Substitutions in a minibinder against phytoene synthase

The starting design is an 80-residue minibinder that lays two helices and a C-terminal loop against phytoene synthase from Sphingomonadaceae. All structures and outcomes here are computed predictions, with nothing measured experimentally.

Target sequence, possibly a single domain: MAESEGSEGVFSTDNPERALMTTYAPAARRTAFLSLLALDDVLAEVPRTTHEPALGQMRLVWWRDALIALDGAPAPAQPVLRAIEHSVLPPGISGAELGEIAEGWAVLVEAEALSLADMERYAQGRGAGLFVAAAKVLGGEADMPLAEAGKGWALADLSRNLSDRGDADRAATLARPLLNHALRRKWPVHLRALGAMAHLRRMDLAADWRKPIALGSPKRVARLGWHRISGR

Starting binder: MSDEAEEIARQIAYVEEDIRIVEELLENPPPDSRSHERAKRRVLRRLERRLDELKDELADASSGGSSSSSSSSSFANRYR

Predicted starting complex, target first:
């Protein structure tokens, strides 16, 4: 099954690199991993689609509270929350832990100007939060620097997607040493989907920011393939 | 051509989208959310007033002779 398309329409993606690297996750844990990526996607939509800051904050408070409520009540009829209830909570990830990821995203709609401290809060909540939760559902952290890789991953994404060039450059400067350090390690097979995500973001930082990322280029495919095989 | 009218029209589209989003939040409230409902309705009323103001500004800008005092500010999302 190339992608699980049945009840998992919420997991579909047009990004061929994302489609490929999710196959690196152990098959039995792939749905939980995809559910966490889907959570990050719906949270990312808030700052992309909300133009009134107070409304963006309300949307992210809704998500945070809905995630926290999963620890004590059934998920509402929202596809991503239902997927999390089914696949992410049983391995032992709490709704409260996931709520902290939403708080990380909230930084982008709260701050009038993004300070370095704001970028740290965002990276810790979104990036470290997602990578640590994902590692747990994928079979454990195995002493990998998951928080560090996640922060670097999130800051590299921020660097490519912030409209202010100065802020984007600062995010890149923060991301680069985190990714370089985390990717010196050999990643165990069960975590190679996360290692692949980090490797691609490091490549994004080395690319010309003026040009769109050449998704699926031979260099990027070779990078992913080498990581799949070697953990490096 | 009226760059001011184009900017006002873009701001109208943003406010209309935010209105749709607030309406969705009102339809799908989290549990125990009465105070959140009042806050959402307050935001909705503010957005509706802003939309009316922008429509008036657009009419003025499109008339060509009275758009000199419009103080429309462009908002581009920080994260894209």
């Amino acid at each position: 099954m190339a992608e699980s398309e049945g009840s998992e329409g919420v997991f579909s993606t047009d990004n061929p690199e994302r489609a490929l690297m999710t196959t690196y996750a152990p098959a039995a844990r792939r749905t939980a991993f995809l559910s966490l990526l889907a959570l990050d996607d719906v949270l990312a939509e808030v700052p992309r689609t909300t133009h009134e800051p107070a409304l963006g904050q309300m949307r992210l408070v809704w998500w945070r509270d809905a995630l926290i409520a999963l620890d004590g009540a059934p998920a509402p009829a929202q596809p991503v929350l239902r997927a999390i209830e089914h696949s992410v909570l049983p391995p032992g990830i709490s709704g409260a832990e996931l709520g902290e990821i939403a708080e990380g995203w909230a930084v982008l709609v709260e701050a009038e100007a993004l300070s370095l401290a704001d970028m740290e809060r965002y990276a810790q909540g979104r990036g470290a939060g997602l990578f640590v939760a994902a590692a747990k559902v994928l079979g454990g952290e195995a002493d990998m620097p998951l928080a560090e890789a996640g922060k670097g991953w999130a800051l590299a994404d921020l660097s490519r997607n912030l409209s202010d060039r100065g802020d984007a450059d600062r995010a890149a400067t923060l991301a680069r040493p985190l990714l370089n350090h985390a990717l010196r390690r050999k990643w165990p097979v069960h975590l190679r989907a996360l290692g692949a995500m980090a490797h691609l973001r490091r490549m994004d930082l080395a690319a010309d920011w003026r040009k769109p990322i050449a998704l699926g280029s031979p260099k990027r495919v070779a990078r992913l393939g080498w990581h799949r095989i070697s953990g490096r | 051509m009226s760059d001011e009218a184009e900017e006002i029209a873009r701001q109208i589209a943003y406010v209309e989208e935010d209105i749709r989003i607030v309406e969705e939040l009102l339809e799908n409230p989290p549990p125990d959310s009465r105070s959140h409902e009042r806050a959402k309705r307050r935001v909705l009323r503010r957005l509706e007033r802003r939309l009316d103001e922008l429509k008036d500004e657009l009419a003025d800008a499109s008339s060509g002779g009275s758009s000199s005092s419009s103080s429309s500010s462009s908002f581009a999302n920080r994260y894209r």

On binder helix 1, Tyr14 rests on target His51, Asp18 hydrogen-bonds to the backbone of target His51 and Glu52, and Ile21, Val22 and Leu25 cover a helical stretch of the target bearing Leu55, Arg59 and Trp62. Binder Asn28 and Pro30, in the following loop, also meet Trp62. From helix 2, Lys40 and Val43 lean on target Met58, while Arg46 forms a salt bridge with target Glu52. The binder's tail, Asn77 to Arg80, lies among target Arg48, Leu108, Asn161 and their neighbours. Each round modifies the incumbent, the best design so far.

Round 1. Y14T with R78H ranks lower than the starting design. Binder Tyr14 had covered target His51, while Arg78 hydrogen-bonded to the target backbone at Leu108, Ala111 and Glu112. Histidine probably cannot match arginine's reach and spread of donors, but the variant has no reliable pose, and either substitution could be responsible.

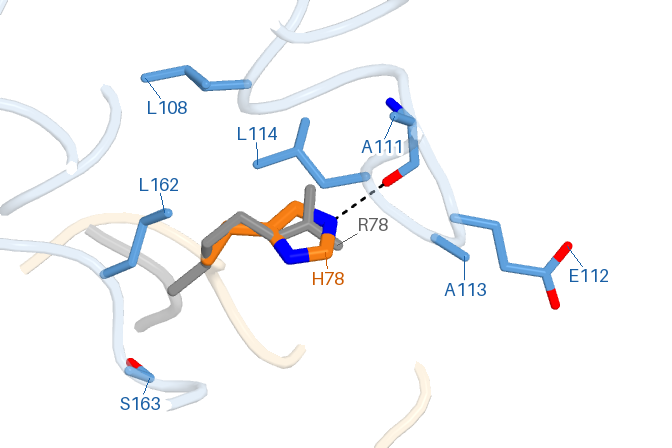
R78H near target Leu108, Ala111 and Glu112, with the old side chain gray, the new one orange and target residues blue. Only one of the repeated predictions is pictured each time, with dashes for its possible hydrogen bonds; the discussion ignores those that don't recur across predictions.

Round 2. Predicted affinity decreases with E17L and Y79H. Binder Glu17, on helix 1, only grazed target Thr49, whereas Tyr79 nestled among target Pro47, Trp105, Leu108 and Leu158 and hydrogen-bonded to Asp157. A smaller, more polar ring plausibly suits that largely hydrophobic pocket less well, although the new complex is uncertain and E17L may contribute.

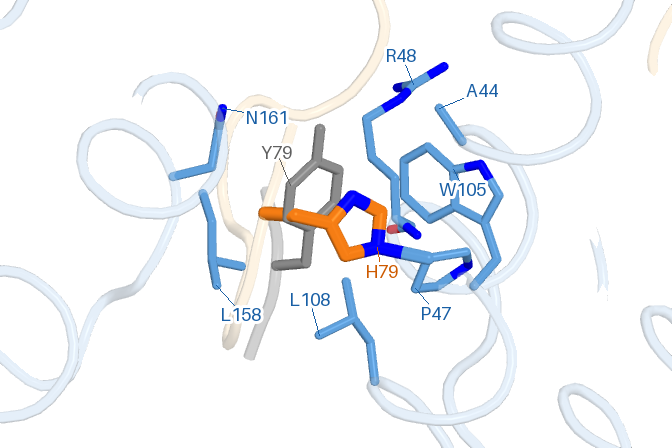
Y79H among target Pro47, Trp105, Leu108 and Leu158.

Round 3. Y14E and F75Y leave predicted binding unchanged, so the incumbent stays. Binder Glu14 still lies against target His51. In the tail, Tyr75 settles on target Pro53 and Val109, where phenylalanine had only brushed His51. Tail hydrogen bonds to target Pro47 and Ser163 are lost, perhaps offsetting the new packing.

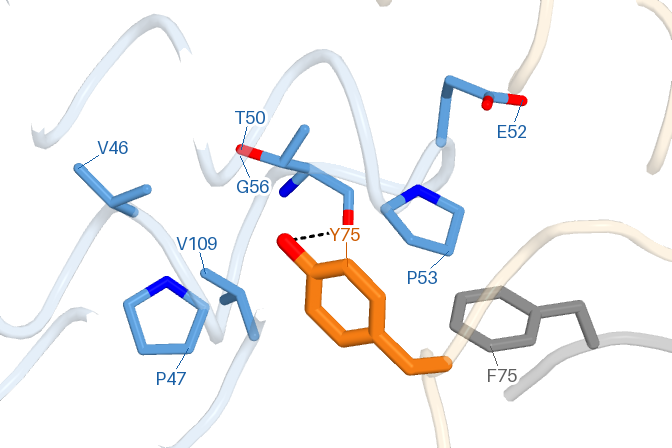
F75Y near target Pro53 and Val109, with the old binder laid onto the new pose.

Round 4. The pair F75M and N77D is predicted to be tolerated, without a gain, and is not kept. Binder Met75 meets target Pro53, and binder Pro30 picks up target Asp65. Asp77, lacking asparagine's amide donor, gives up the hydrogen bonds to the backbone of target Pro47 and Arg48, though its own backbone still holds target Ser163.

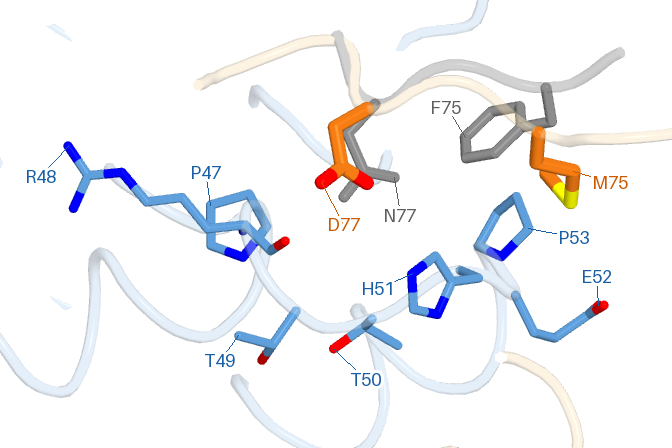
N77D and F75M beside target Pro47, Arg48, His51 and Pro53.

Round 5. L25F with A39D ranks about level with the incumbent, which remains. Binder Leu25 had rested on target Trp62, and Ala39, on helix 2, scarcely reached target Met58. The variant cannot be placed with confidence, so contacts do not explain the tie.

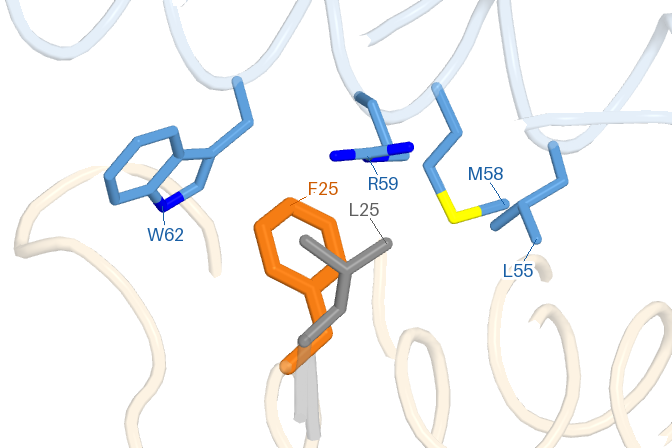
L25F beside target Leu55, Met58, Arg59 and Trp62.

Round 6. A76R makes no appreciable difference to predicted binding and is set aside. Neither side chain at this tail position holds a steady contact with the target. The hydrogen bond from binder Asn77 to target Pro47 disappears again, suggesting that it is dispensable.

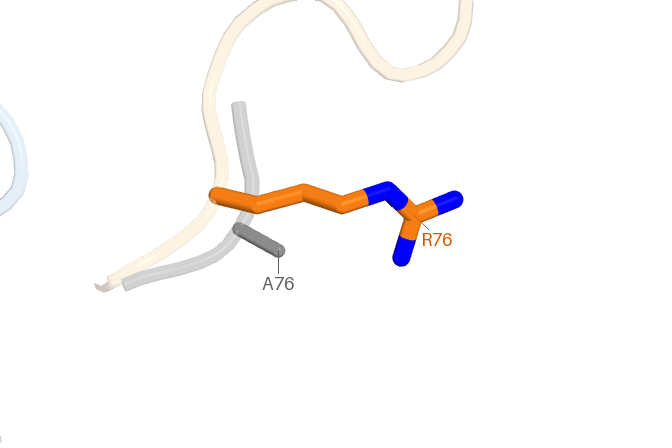
A76R, with no target residue close enough to be drawn.

Round 7. Together, R78Y and Y79F underperform in silico. They remove the guanidinium that bonded to the target backbone around Ala111 and the hydroxyl suited to target Asp157. No dependable pose emerges, but a reasonable inference is that aromatic bulk cannot replace the tail's polar contacts at one or both positions.

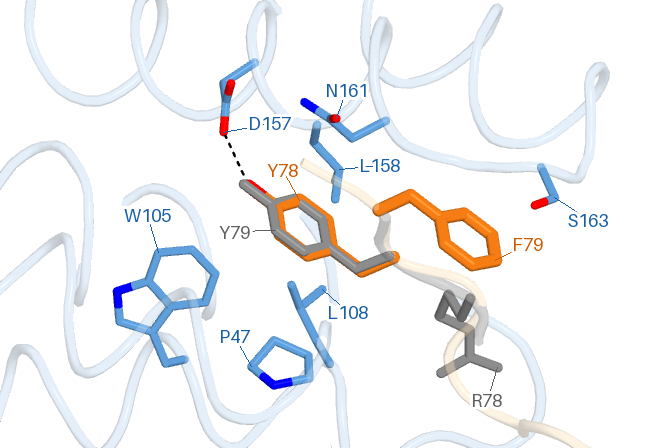
R78Y and Y79F among target Trp105, Leu108, Asp157 and Ser163.

Round 8. With L26I and R38A, predicted affinity increases, and this variant becomes the incumbent. Neither position 26 on helix 1 nor position 38 on helix 2 steadily touches the target, before or after. Their contacts therefore offer no explanation, though an effect on the binder's own fold is possible.

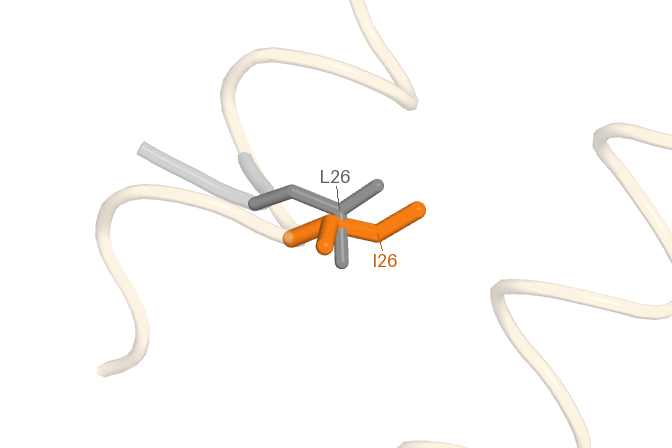
L26I, with no target residue near enough to be shown.

Round 9. L25I combined with P29M is predicted to be damaging. In the incumbent, Leu25 fits against target Met58, Arg59 and Trp62, while loop residue Pro29 just skims Trp62. Branching closer to the backbone may spoil the fit at 25, or losing proline may loosen the loop. The variant's placement is too uncertain to tell.

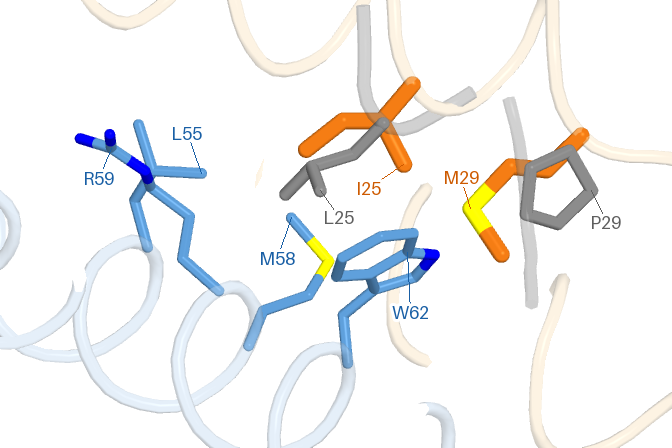
L25I and P29M near target Met58, Arg59 and Trp62.

Round 10. Predicted binding is reduced by L47M and F75L. Binder Leu47, on helix 2, had only marginal contact with target Glu52, while Phe75 in this incumbent lies against target His51. Losing that ring contact could matter, but there is no trustworthy new pose and neither substitution is isolated.

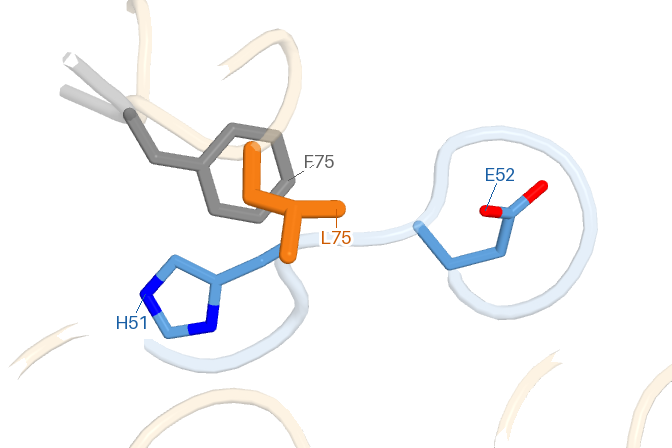
F75L near target His51 and Glu52, with the variant laid onto the earlier design's pose.

Round 11. I21S with F75M outperforms the incumbent in silico, and both are carried forward. Binder Ser21 keeps contact with target Arg59 but lets go of Leu55, and Met75 takes over the contact with target His51, so a ring seems unnecessary there. Binder Glu17 now rests on target Thr49 and hydrogen-bonds to His51. The smaller residue at 21 may let helix 1 settle differently, though the credit belongs to the pair.

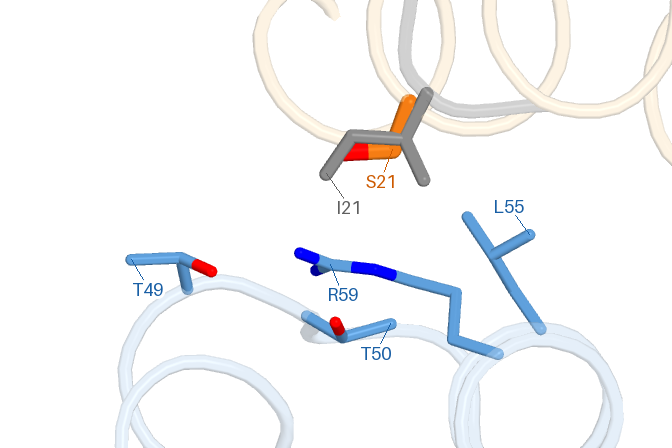
I21S beside target Thr49, Thr50, Leu55 and Arg59.

Round 12. V22A and R80Q improve predicted binding and join the incumbent. Binder Ala22 still touches target Leu55. Gln80 keeps the main-chain hydrogen bonds to target Arg48 and Asn161 while losing contact with Ser163. Removing a positive charge near target Arg48 might help, as might trimming helix 1, but no new contact accounts for the gain.

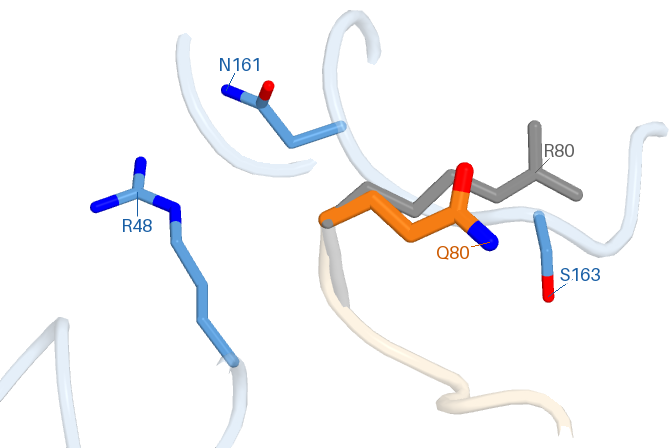
R80Q beside target Arg48, Asn161 and Ser163.

Round 13. Y14W is predicted to be tolerated but brings no advantage, so tyrosine stays. The indole lies on target His51 as the phenol did, and a hydrogen bond from binder Tyr79 to target Arg48 is lost. The larger ring apparently finds nothing more to cover.

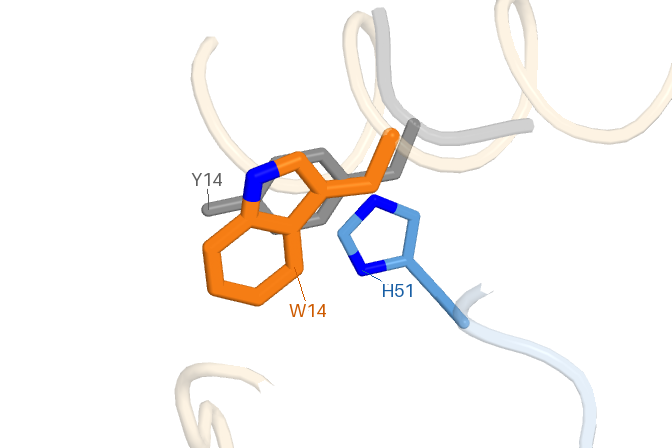
Y14W beside target His51.

Round 14. L25F with V43A ranks far lower than the incumbent. Binder Leu25 and Val43 had converged on target Met58 from separate helices, with Leu25 also covering Arg59 and Trp62, and the variant has no well-defined pose. Since L25F was tolerated alongside A39D in round 5, suspicion falls on the loss of valine's bulk or on the combination, although the rest of the binder has also changed since then.

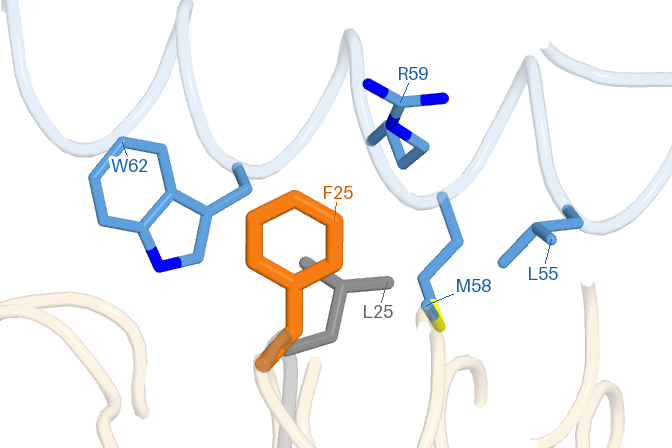
L25F among target Leu55, Met58, Arg59 and Trp62.

Round 15. P30G is predicted to be advantageous and is kept. Binder Pro30 had sat on target Trp62 and Asp65, whereas glycine only grazes Trp62. Its neighbour Pro31, however, now settles onto target Asp65 and Ala66. This substitution acts alone, and glycine's backbone freedom probably lets the loop follow the target helix more closely.

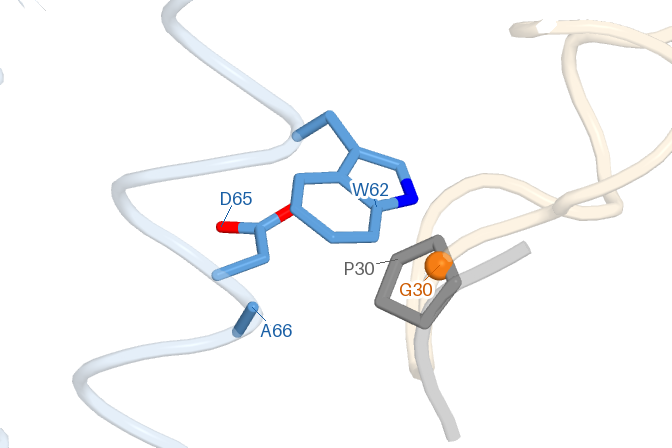
P30G near target Trp62, Asp65 and Ala66.

Round 16. After K40Q and N77D, predicted affinity is essentially unchanged, and neither is retained. Binder Gln40 meets target Met58 more fully than lysine did, and Ala76 gains contact with target His51. Asp77 trades asparagine's hydrogen bonds to target Arg48 and His51 for a main-chain bond to Ser163. These gains and losses may cancel.

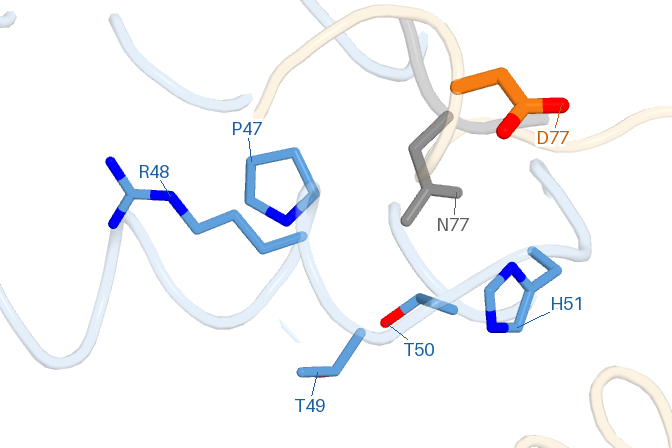
N77D beside target Pro47, Arg48 and His51.

Round 17. H36R with A76R ranks alongside the incumbent without replacing it. Binder His36, in the loop before helix 2, had no stable target contact. Arg36 reaches target Val61 and forms a salt bridge with Asp65, but also approaches target Arg64, whose like charge may cancel the benefit. Binder Arg76 merely brushes target Ser163.

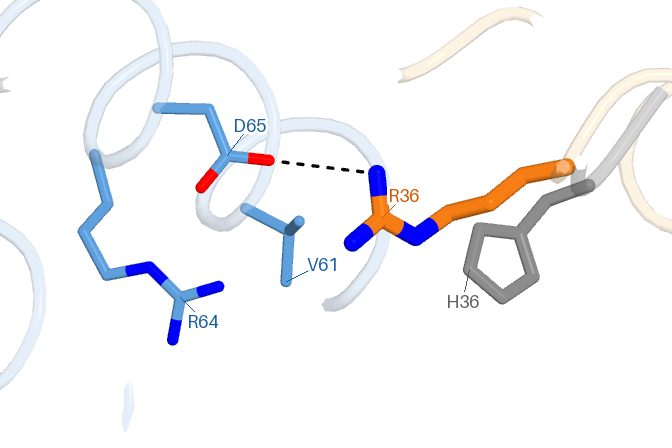
H36R near target Val61, Arg64 and Asp65.

Round 18. Y14W, now in the binder carrying Gly30, again leaves predicted binding unchanged and is not adopted. Either ring rests on target His51, supporting the inference that extra aromatic surface adds little here.

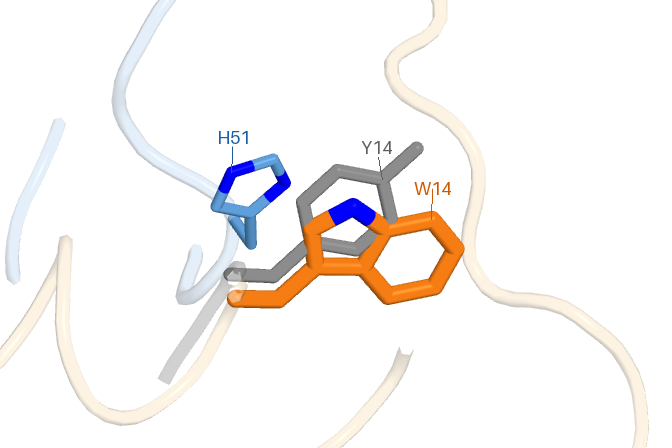
Y14W next to target His51.

The best design is the incumbent from round 15, carrying I21S, V22A, L26I, P30G, R38A, F75M and R80Q. It ranks far higher than the start, and its interface is predicted with confidence.

Final binder: MSDEAEEIARQIAYVEEDIRSAEELIENPGPDSRSHEAAKRRVLRRLERRLDELKDELADASSGGSSSSSSSSSMANRYQ

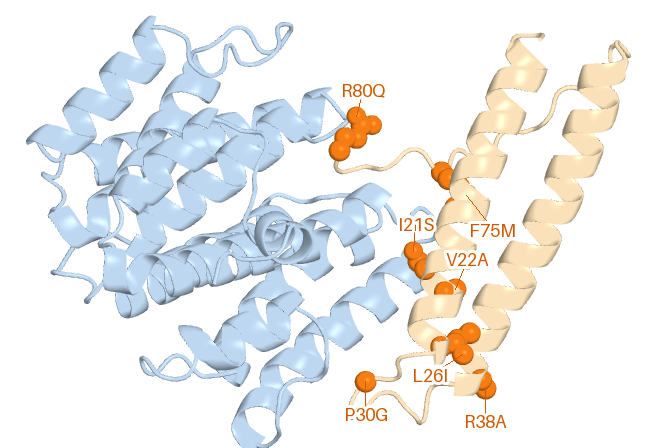
The whole final complex, with the target pale blue, the binder pale orange and side chains that differ from the start as orange spheres.

Against this target, the predictions favor a tail anchored by Arg78 and Tyr79. The arginine offers long-reaching donors to the target backbone at Leu108, Ala111 and Glu112, and the tyrosine fills a largely hydrophobic pocket while bonding to target Asp157. Every variant altering either ranks lower, though always as one of a pair of substitutions. Binder position 80 works through its backbone and accepts neutral glutamine, while methionine suits position 75 against target His51.

Along the helices, the predictions favor keeping the aliphatic Leu25 and Val43 around target Met58, with small residues at binder positions 21 and 22. Binder Glu17 and Asp18 hydrogen-bond to the target's His51 loop and Arg46 pairs with target Glu52, although Asp18 and Arg46 are never varied. In the connecting loop, glycine at 30 is favored, with Pro31 lying on the target helix.

The changes to avoid, by these predictions, are stripping the polar groups from the tail anchors and shrinking Val43 while enlarging Leu25. A larger ring at binder position 14, or arginine at 36 or 76, offers no predicted gain.